Editing a minibinder against 2,3-dihydroxy-2,3-dihydro-p-cumate dehydrogenase

The starting design is a 63-residue minibinder that lays its beta strands across helices of 2,3-dihydroxy-2,3-dihydro-p-cumate dehydrogenase from Gammaproteobacteria. All structures and binding outcomes here come from computation, and none has been measured.

Target sequence: MAWSTTLDAGILRDGLLVKVKDGEMTKLSLAQWQAVIDVNLTGVFLCTREVAAKMIEQKSQGAIINISSISRAGNIGQTNYSAAKAGVAAATVTWARELARYGIRVAGVAPGFIETEMTGSMRPEALEKMTSAIPLKRMGRPDEIAHSVAYILENDYYSGRILELDGAMRI

Starting design: RRRRVAIFAPDEEPTPDGPWRIMAEGYFDGKSFELYFNPETVKARLILTDDDGEEEVEIIDLR

Computed backbone of the complex, before any changes:
Amino acid sequence: MAWSTTLDAGILRDGLLVKVKDGEMTKLSLAQWQAVIDVNLTGVFLCTREVAAKMIEQKSQGAIINISSISRAGNIGQTNYSAAKAGVAAATVTWARELARYGIRVAGVAPGFIETEMTGSMRPEALEKMTSAIPLKRMGRPDEIAHSVAYILENDYYSGRILELDGAMRI
Amino acid sequence: RRRRVAIFAPDEEPTPDGPWRIMAEGYFDGKSFELYFNPETVKARLILTDDDGEEEVEIIDLR
Repeated sequence: MAWSTTLDAGILRDGLLVKVKDGEMTKLSLAQWQAVIDVNLTGVFLCTREVAAKMIEQKSQGAIINISSISRAGNIGQTNYSAAKAGVAAATVTWARELARYGIRVAGVAPGFIETEMTGSMRPEALEKMTSAIPLKRMGRPDEIAHSVAYILENDYYSGRILELDGAMRI
Repeated sequence: RRRRVAIFAPDEEPTPDGPWRIMAEGYFDGKSFELYFNPETVKARLILTDDDGEEEVEIIDLR
């Protein structure tokens, strides 16, 4: 019996670390930082811990697949989000090493820009501007992410790595 | 075997009536599952659904 588990991409509360406007300093708040860390990092940790524990208790082998982001490399305005996604990527490696003895693989996917229903209604000019920074000149499709997840599930030697899927986009 | 990709548009703000956020989905113990997380209470809600569509719900204290 094959097991598969994927974890949520999380929430966004973007903001600059500090900025000055009209002589006034504003700072990314602790609350804004903590909101993203609580869900995107701590929540991933807690949920992964519980899923892994249940798999071990039932002697169920399988894979846990975390969703990271190309923003894990660092992105302007994403102090919190980038830190959380980098943390998940690093933790994925640690968990893969620790859980291997139980037959549990842990891996991830780091998507770039992926189409939504909202992007499907965009004017062609707006879509082209949004995708101009993507070398493949289009967003990825949800089914292309699903294809990568299926690859990881079906390849028993893939563990402790993050599959980047971003059309060669750099941030 | 069930292959699901949980690709979510980021939720920029939790709602007041239920900051339960889906964190995981897949198969566990021969059933499909969804796992929600509440960052305010630090609890998870695990929903297991068998092939007949019957659901089991477990609330887990994550502290």

At the centre, binder Met23, Leu35 and Phe37 cover a helical patch made of target Gly43, Val44, Leu46 and Cys47. Further along, binder Ile60 and Leu62 rest against target Glu50, and binder Glu58 forms a salt bridge with target Lys54. Val5 and Ile7, on the binder's first strand, reach target Ile145. Each mutant is compared with its parent, the best design up to that point.

Predicted affinity after p.Leu62Trp stands far below that of the parent. Leu62, in the binder's terminal loop, lies against target Leu46 and Glu50 while its backbone hydrogen-bonds to target Arg49. The mutant has no reliable bound arrangement, perhaps because an indole is too bulky to sit there without displacing the backbone.

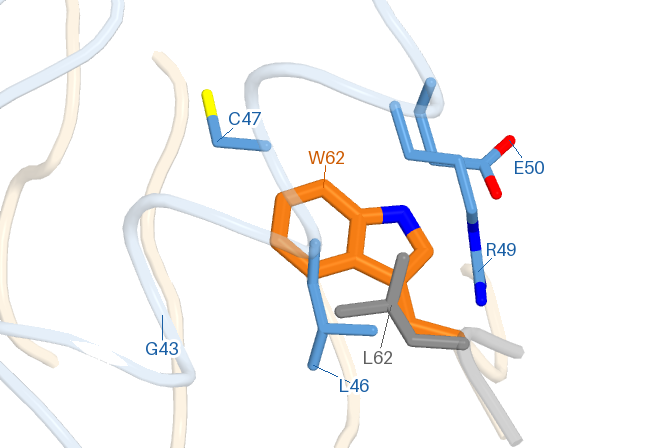
The p.Leu62Trp site, with the old side chain gray, the new one orange and target residues, including Leu46, Arg49 and Glu50, blue. In every panel, a dashed line is a polar contact in that particular model; a bond that most other predictions lack is treated as absent in the text.

The p.Arg3Phe form of the binder is predicted to grip the target far less tightly. Arg3, on the binder's first strand, has no lasting contact with the target, yet the mutant cannot be placed with confidence. The contacts do not explain this loss.

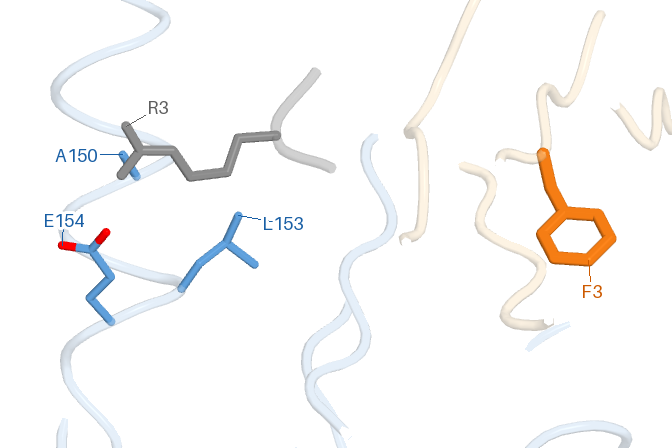
The p.Arg3Phe mutant laid onto the parent's pose, near target Ala150, Leu153 and Glu154.

Per the model, p.Ile22Asn probably impairs recognition of the target severely. Binder Ile22, on the second strand, makes no consistent target contact, and the mutant finds no convincing fit. Isoleucine suits beta strands much better than asparagine does, so the cost may lie in the binder's own fold.

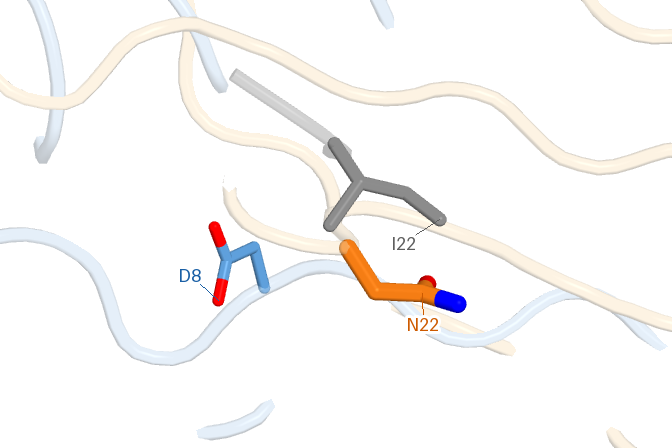
The p.Ile22Asn mutant laid onto the parent's pose, near target Asp8.

The edit p.Phe37Arg seems to hurt predicted binding badly. Phe37, on the binder's third strand, covers target Gly43, Leu46 and Cys47, where glycine's lack of a side chain lets a ring come close to the helix. Arginine gives no dependable complex, plausibly because it would bury a charge against this nonpolar patch.

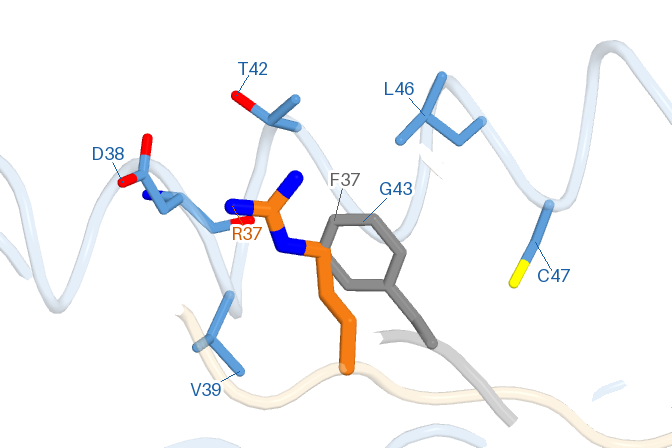
The p.Phe37Arg site with target Gly43, Leu46 and Cys47.

When introduced together, p.Ala24Leu and p.Phe28Leu impair modelled binding. Both sit on the binder's second strand, where Ala24 grazes target Thr5, Thr6 and Leu7, and Phe28 leans on target Lys54 and Gln58. The mutant's placement is uncertain. Crowding at position 24 or loss of the ring at 28 could be responsible, and the pair cannot be separated.

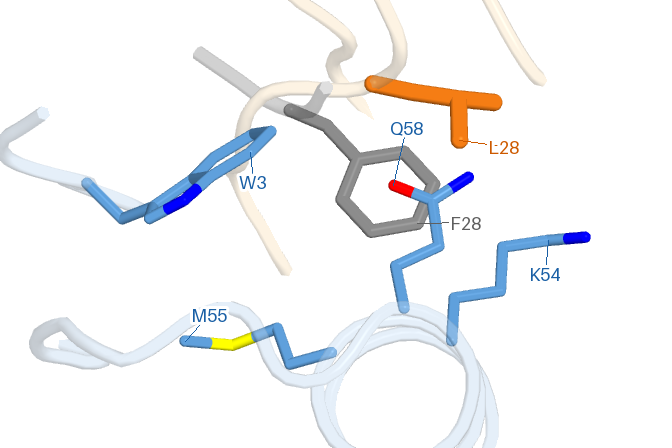
The p.Phe28Leu edit laid onto the parent's pose, with target Trp3, Lys54, Met55 and Gln58.

With p.Phe37Met, computed binding comes out weaker than for the parent. Methionine is nonpolar and costs less than arginine, but still yields no trustworthy fit. The patch at target Gly43, Leu46 and Cys47 appears to favor a broad, rigid ring over a flexible chain.

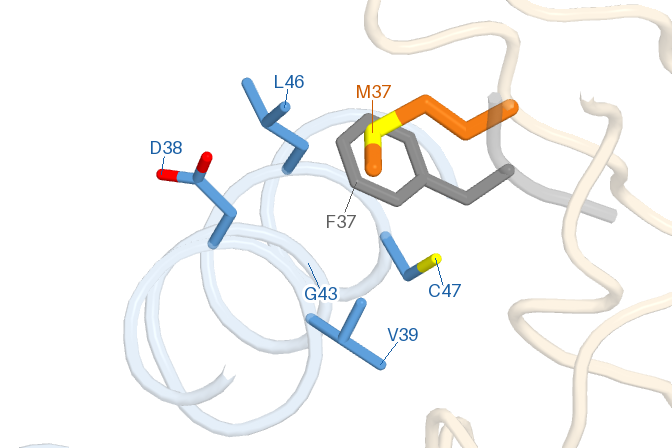
The p.Phe37Met site with target Gly43, Leu46 and Cys47.

Expected affinity after p.Leu62His stands far below the parent's. A polar ring replaces the aliphatic side chain that met target Leu46 and Glu50, and no clear binding mode remains. Histidine is much smaller than tryptophan, so bulk is unlikely to be the only concern here.

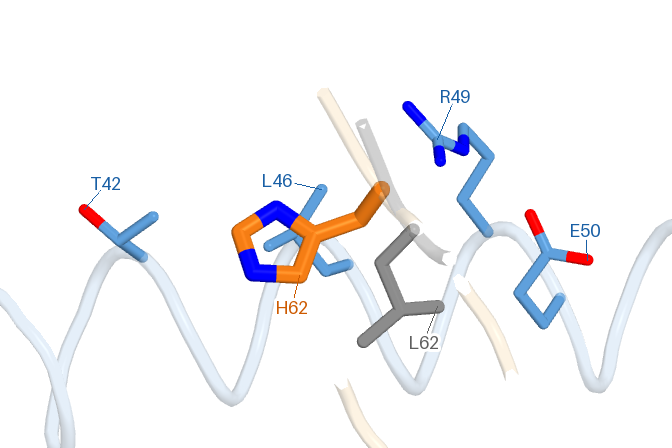
The p.Leu62His mutant laid onto the parent's pose, with target Leu46, Arg49 and Glu50.

The p.Leu62Lys form is modelled as holding the target far less tightly. Lysine could in principle pair with target Glu50, but no settled complex emerges. It may cover target Leu46 poorly, and it would bring a positive charge near target Arg49.

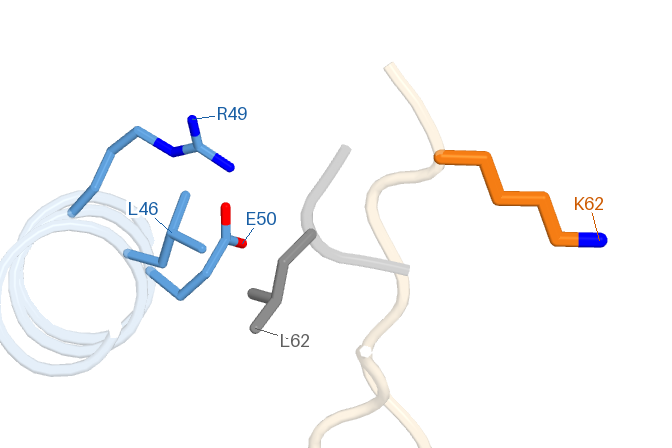
The p.Leu62Lys mutant laid onto the parent's pose, with target Leu46, Arg49 and Glu50.

Per the model, p.Pro10Trp with p.Glu12Asp probably does great harm to recognition. In the binder loop after the first strand, Pro10 brushes target Gly10 and Leu12, and Glu12 just reaches target Arg13. Such light contacts hardly explain why the mutant lacks a secure placement. An altered loop shape might, though neither edit is isolated.

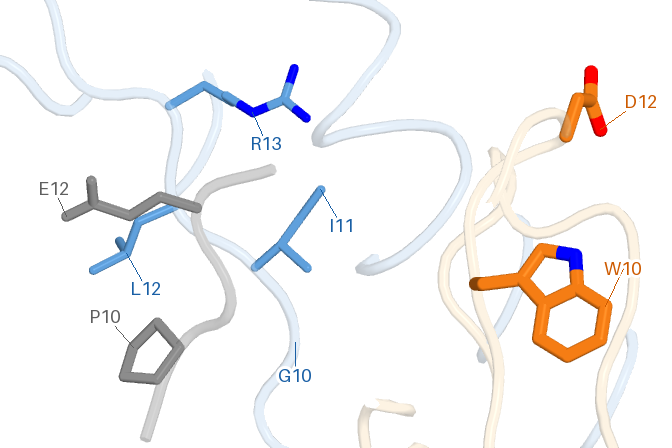
The p.Pro10Trp and p.Glu12Asp edits laid onto the parent's pose, with target Gly10, Ile11, Leu12 and Arg13.

In the prediction, p.Leu62Phe seems to hurt binding, though less than the earlier edits at this position. The bound arrangement is again unresolved. Phenylalanine keeps the nonpolar character that suits target Leu46, which may soften the loss, but leucine's smaller, branched shape appears to fit better.

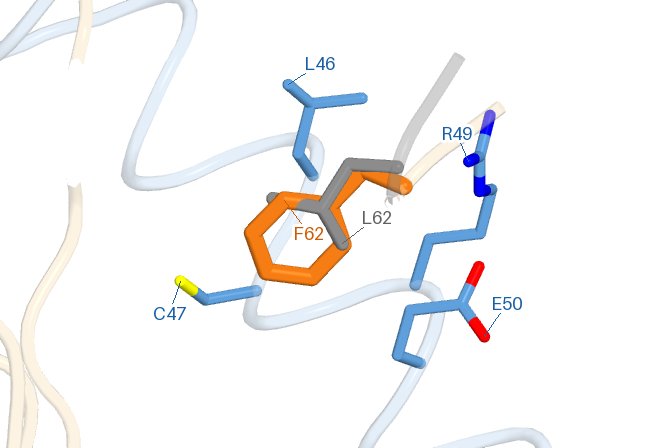
The p.Leu62Phe site with target Leu46, Cys47, Arg49 and Glu50.

When introduced into this binder, p.Phe33Tyr has essentially no effect on predicted binding. Phe33, on the binder's third strand, skims target Ser4. In the mutant the binder shifts and the tyrosine skims target Trp3 and Val51. One marginal contact seems as good as another, and the starting design remains the parent.

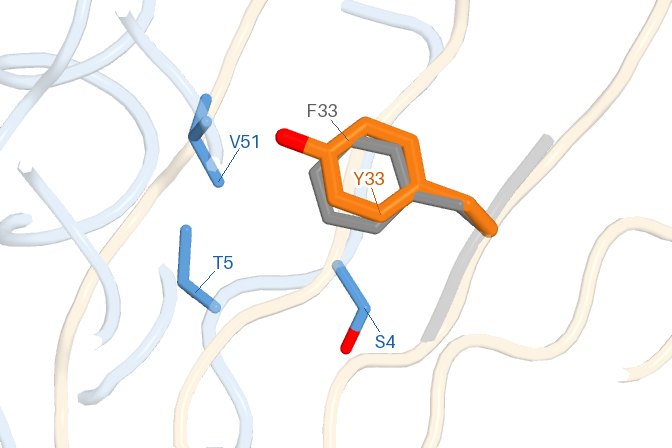
The p.Phe33Tyr site with target Ser4, Thr5 and Val51.

With p.Asp29Asn and p.Leu62Arg, modelled binding comes out far weaker than for the parent. Binder Asp29, in a loop, rests on target Gln58, and binder Leu62 on target Leu46 and Glu50, but the mutant is too uncertainly placed to assign contacts. The lysine result makes arginine the likelier cause, without clearing the other edit.

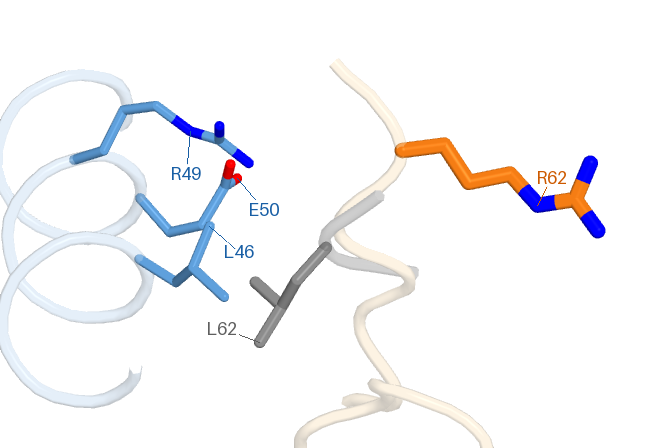
The p.Leu62Arg edit laid onto the parent's pose, with target Leu46, Arg49 and Glu50.

Computed affinity after p.Pro10Thr falls far below that of the parent. Proline's slight contact with target Gly10 and Leu12 seems little to lose, yet the mutant has no reliable fit. Proline restricts the backbone, so it may hold this binder loop in a useful shape.

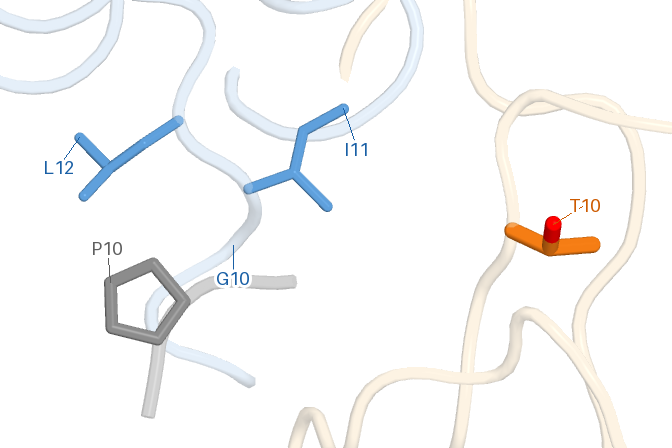
The p.Pro10Thr mutant laid onto the parent's pose, with target Gly10, Ile11 and Leu12.

The p.Phe37Ser form is expected to grip the target far less tightly. No credible complex is found. Small, polar serine would probably leave target Gly43, Leu46 and Cys47 uncovered, giving up even the nonpolar bulk that methionine retains.

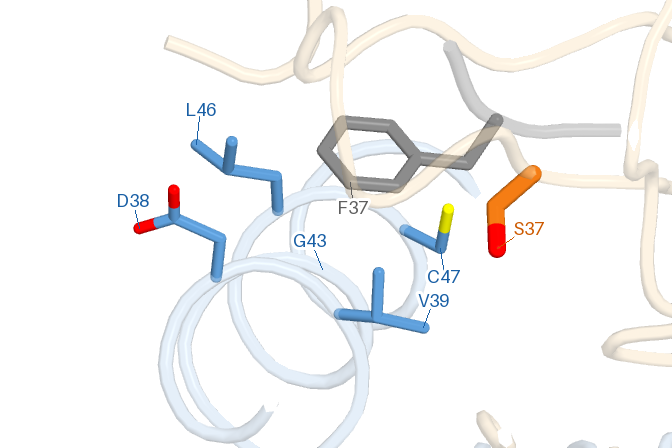
The p.Phe37Ser mutant laid onto the parent's pose, with target Gly43, Leu46 and Cys47.

Per the model, p.Glu13Val with p.Tyr27Phe probably enhances recognition of the target. Binder loop position 13 has no persistent target contact before or after. On the binder's second strand, Tyr27 lies against target Trp3, whereas Phe27 only grazes target Ala2 and Trp3, and the binder as a whole shifts. These local contacts do not explain the gain, which may reflect the new seating and cannot be credited to either edit alone. Both are carried forward in the new parent.

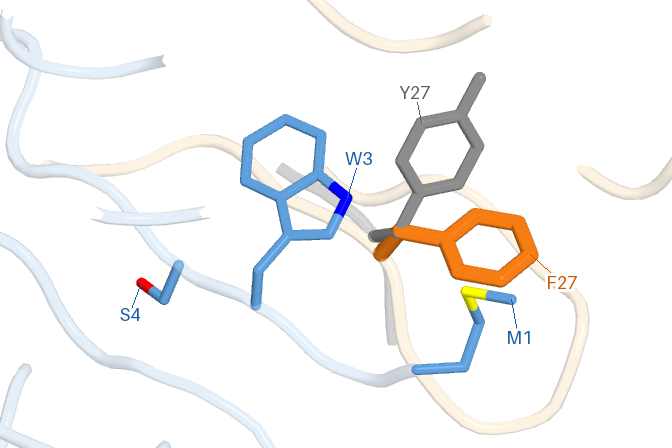
The p.Tyr27Phe site with target Met1, Trp3 and Ser4.

The edit p.Pro10His seems to hurt computed binding greatly. Binder Pro10 now just brushes target Gly10, and histidine leaves the binder without a definite position. Like the threonine result, this suggests that the loop depends on proline's backbone constraint.

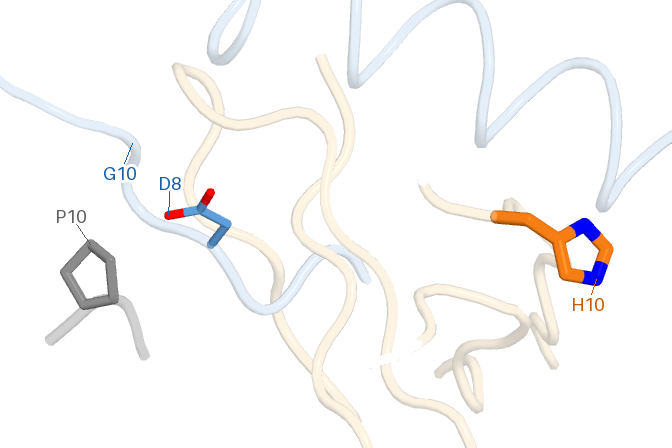
The p.Pro10His mutant laid onto the parent's pose, with target Asp8 and Gly10.

When introduced into the parent, p.Arg21Tyr improves predicted binding. From the binder's second strand, both side chains lie against target Ile11 and Val39, but an uncharged ring plausibly suits that nonpolar pair better. Binder Pro10 also gains a backbone hydrogen bond with target Gly10, and binder Glu12 settles against target Ile11 and forms a salt bridge with target Arg13. Binder Pro39 loses its contact with target Val39. Removing a positive charge, which sits near target Arg13 in the starting design, may help the loop approach. This mutant becomes the parent.

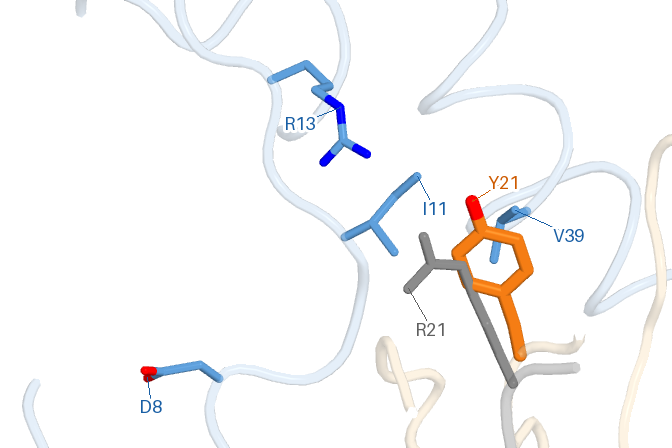
The p.Arg21Tyr site with target Asp8, Ile11, Arg13 and Val39.

With p.Val42Ile, predicted binding comes out about equal to the parent's. Either residue, on the binder's fourth strand, makes only glancing contact with target Leu46, so the extra carbon probably buries little. Binder Pro39 regains target Val39 without evident benefit, and the edit is not kept.

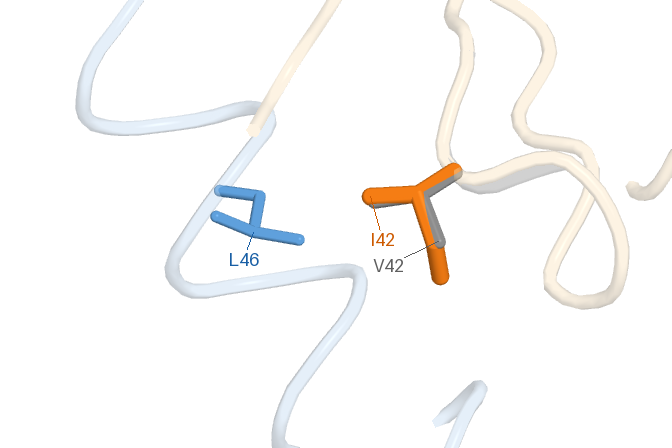
The p.Val42Ile site with target Leu46.

Modelled affinity after p.Arg4Ser stands above that of the parent. Arg4, on the binder's first strand, contacts and hydrogen-bonds to target Ser60 and pairs backbone to backbone with target Ala63. Serine retains hydrogen bonds to both, adds backbone hydrogen bonds to target Ser60 and Gln61, and nestles against target Met55. Binder Arg3 also gains a salt bridge with target Asp156. The smaller side chain probably lets the binder and target strands draw together, and the edit is kept.

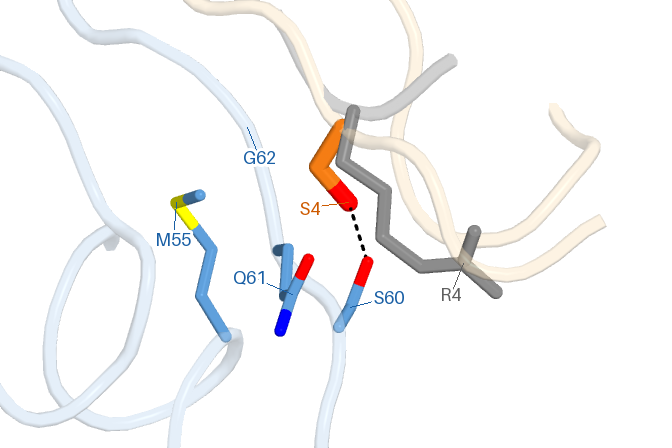
The p.Arg4Ser site with target Met55, Ser60, Gln61 and Gly62.

The best design of the series carries p.Arg4Ser, p.Glu13Val, p.Arg21Tyr and p.Tyr27Phe. It is predicted to bind far better than the start, with a confidently modelled interface.

Final design: RRRSVAIFAPDEVPTPDGPWYIMAEGFFDGKSFELYFNPETVKARLILTDDDGEEEVEIIDLR

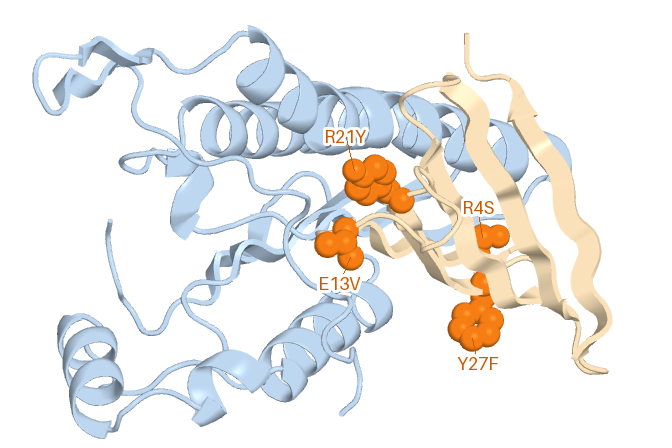
The whole final complex, with the target pale blue, the binder pale orange and side chains that differ from the start as orange spheres.

The predictions favor a binder whose first strand extends the target's sheet, pairing with the backbone of target Gln61, Ala63, Ile65 and Ile67. On that binder strand, small, polar serine is preferred to arginine at position 4, Arg3 pairs with target Asp156, and Phe8 sits among target Cys47, Thr48, Val51 and Ile64, although no mutant tests that ring.

Against the target's helical face, they favor closely fitting, largely nonpolar binder side chains: phenylalanine at 37 over target Gly43, Leu46 and Cys47, leucine at 62 beside target Leu46, and tyrosine at 21 between target Val39 and the loop residue Ile11. Binder Met23, Phe28, Leu35 and Ile60 extend this surface, and binder Glu58 pairs with target Lys54. The predictions disfavor charged or polar residues at binder positions 37 and 62, where even the nonpolar substitutes tried lose ground. They also favor keeping binder Pro10 and Ile22, which may support the binder's shape despite offering little side-chain contact to the target.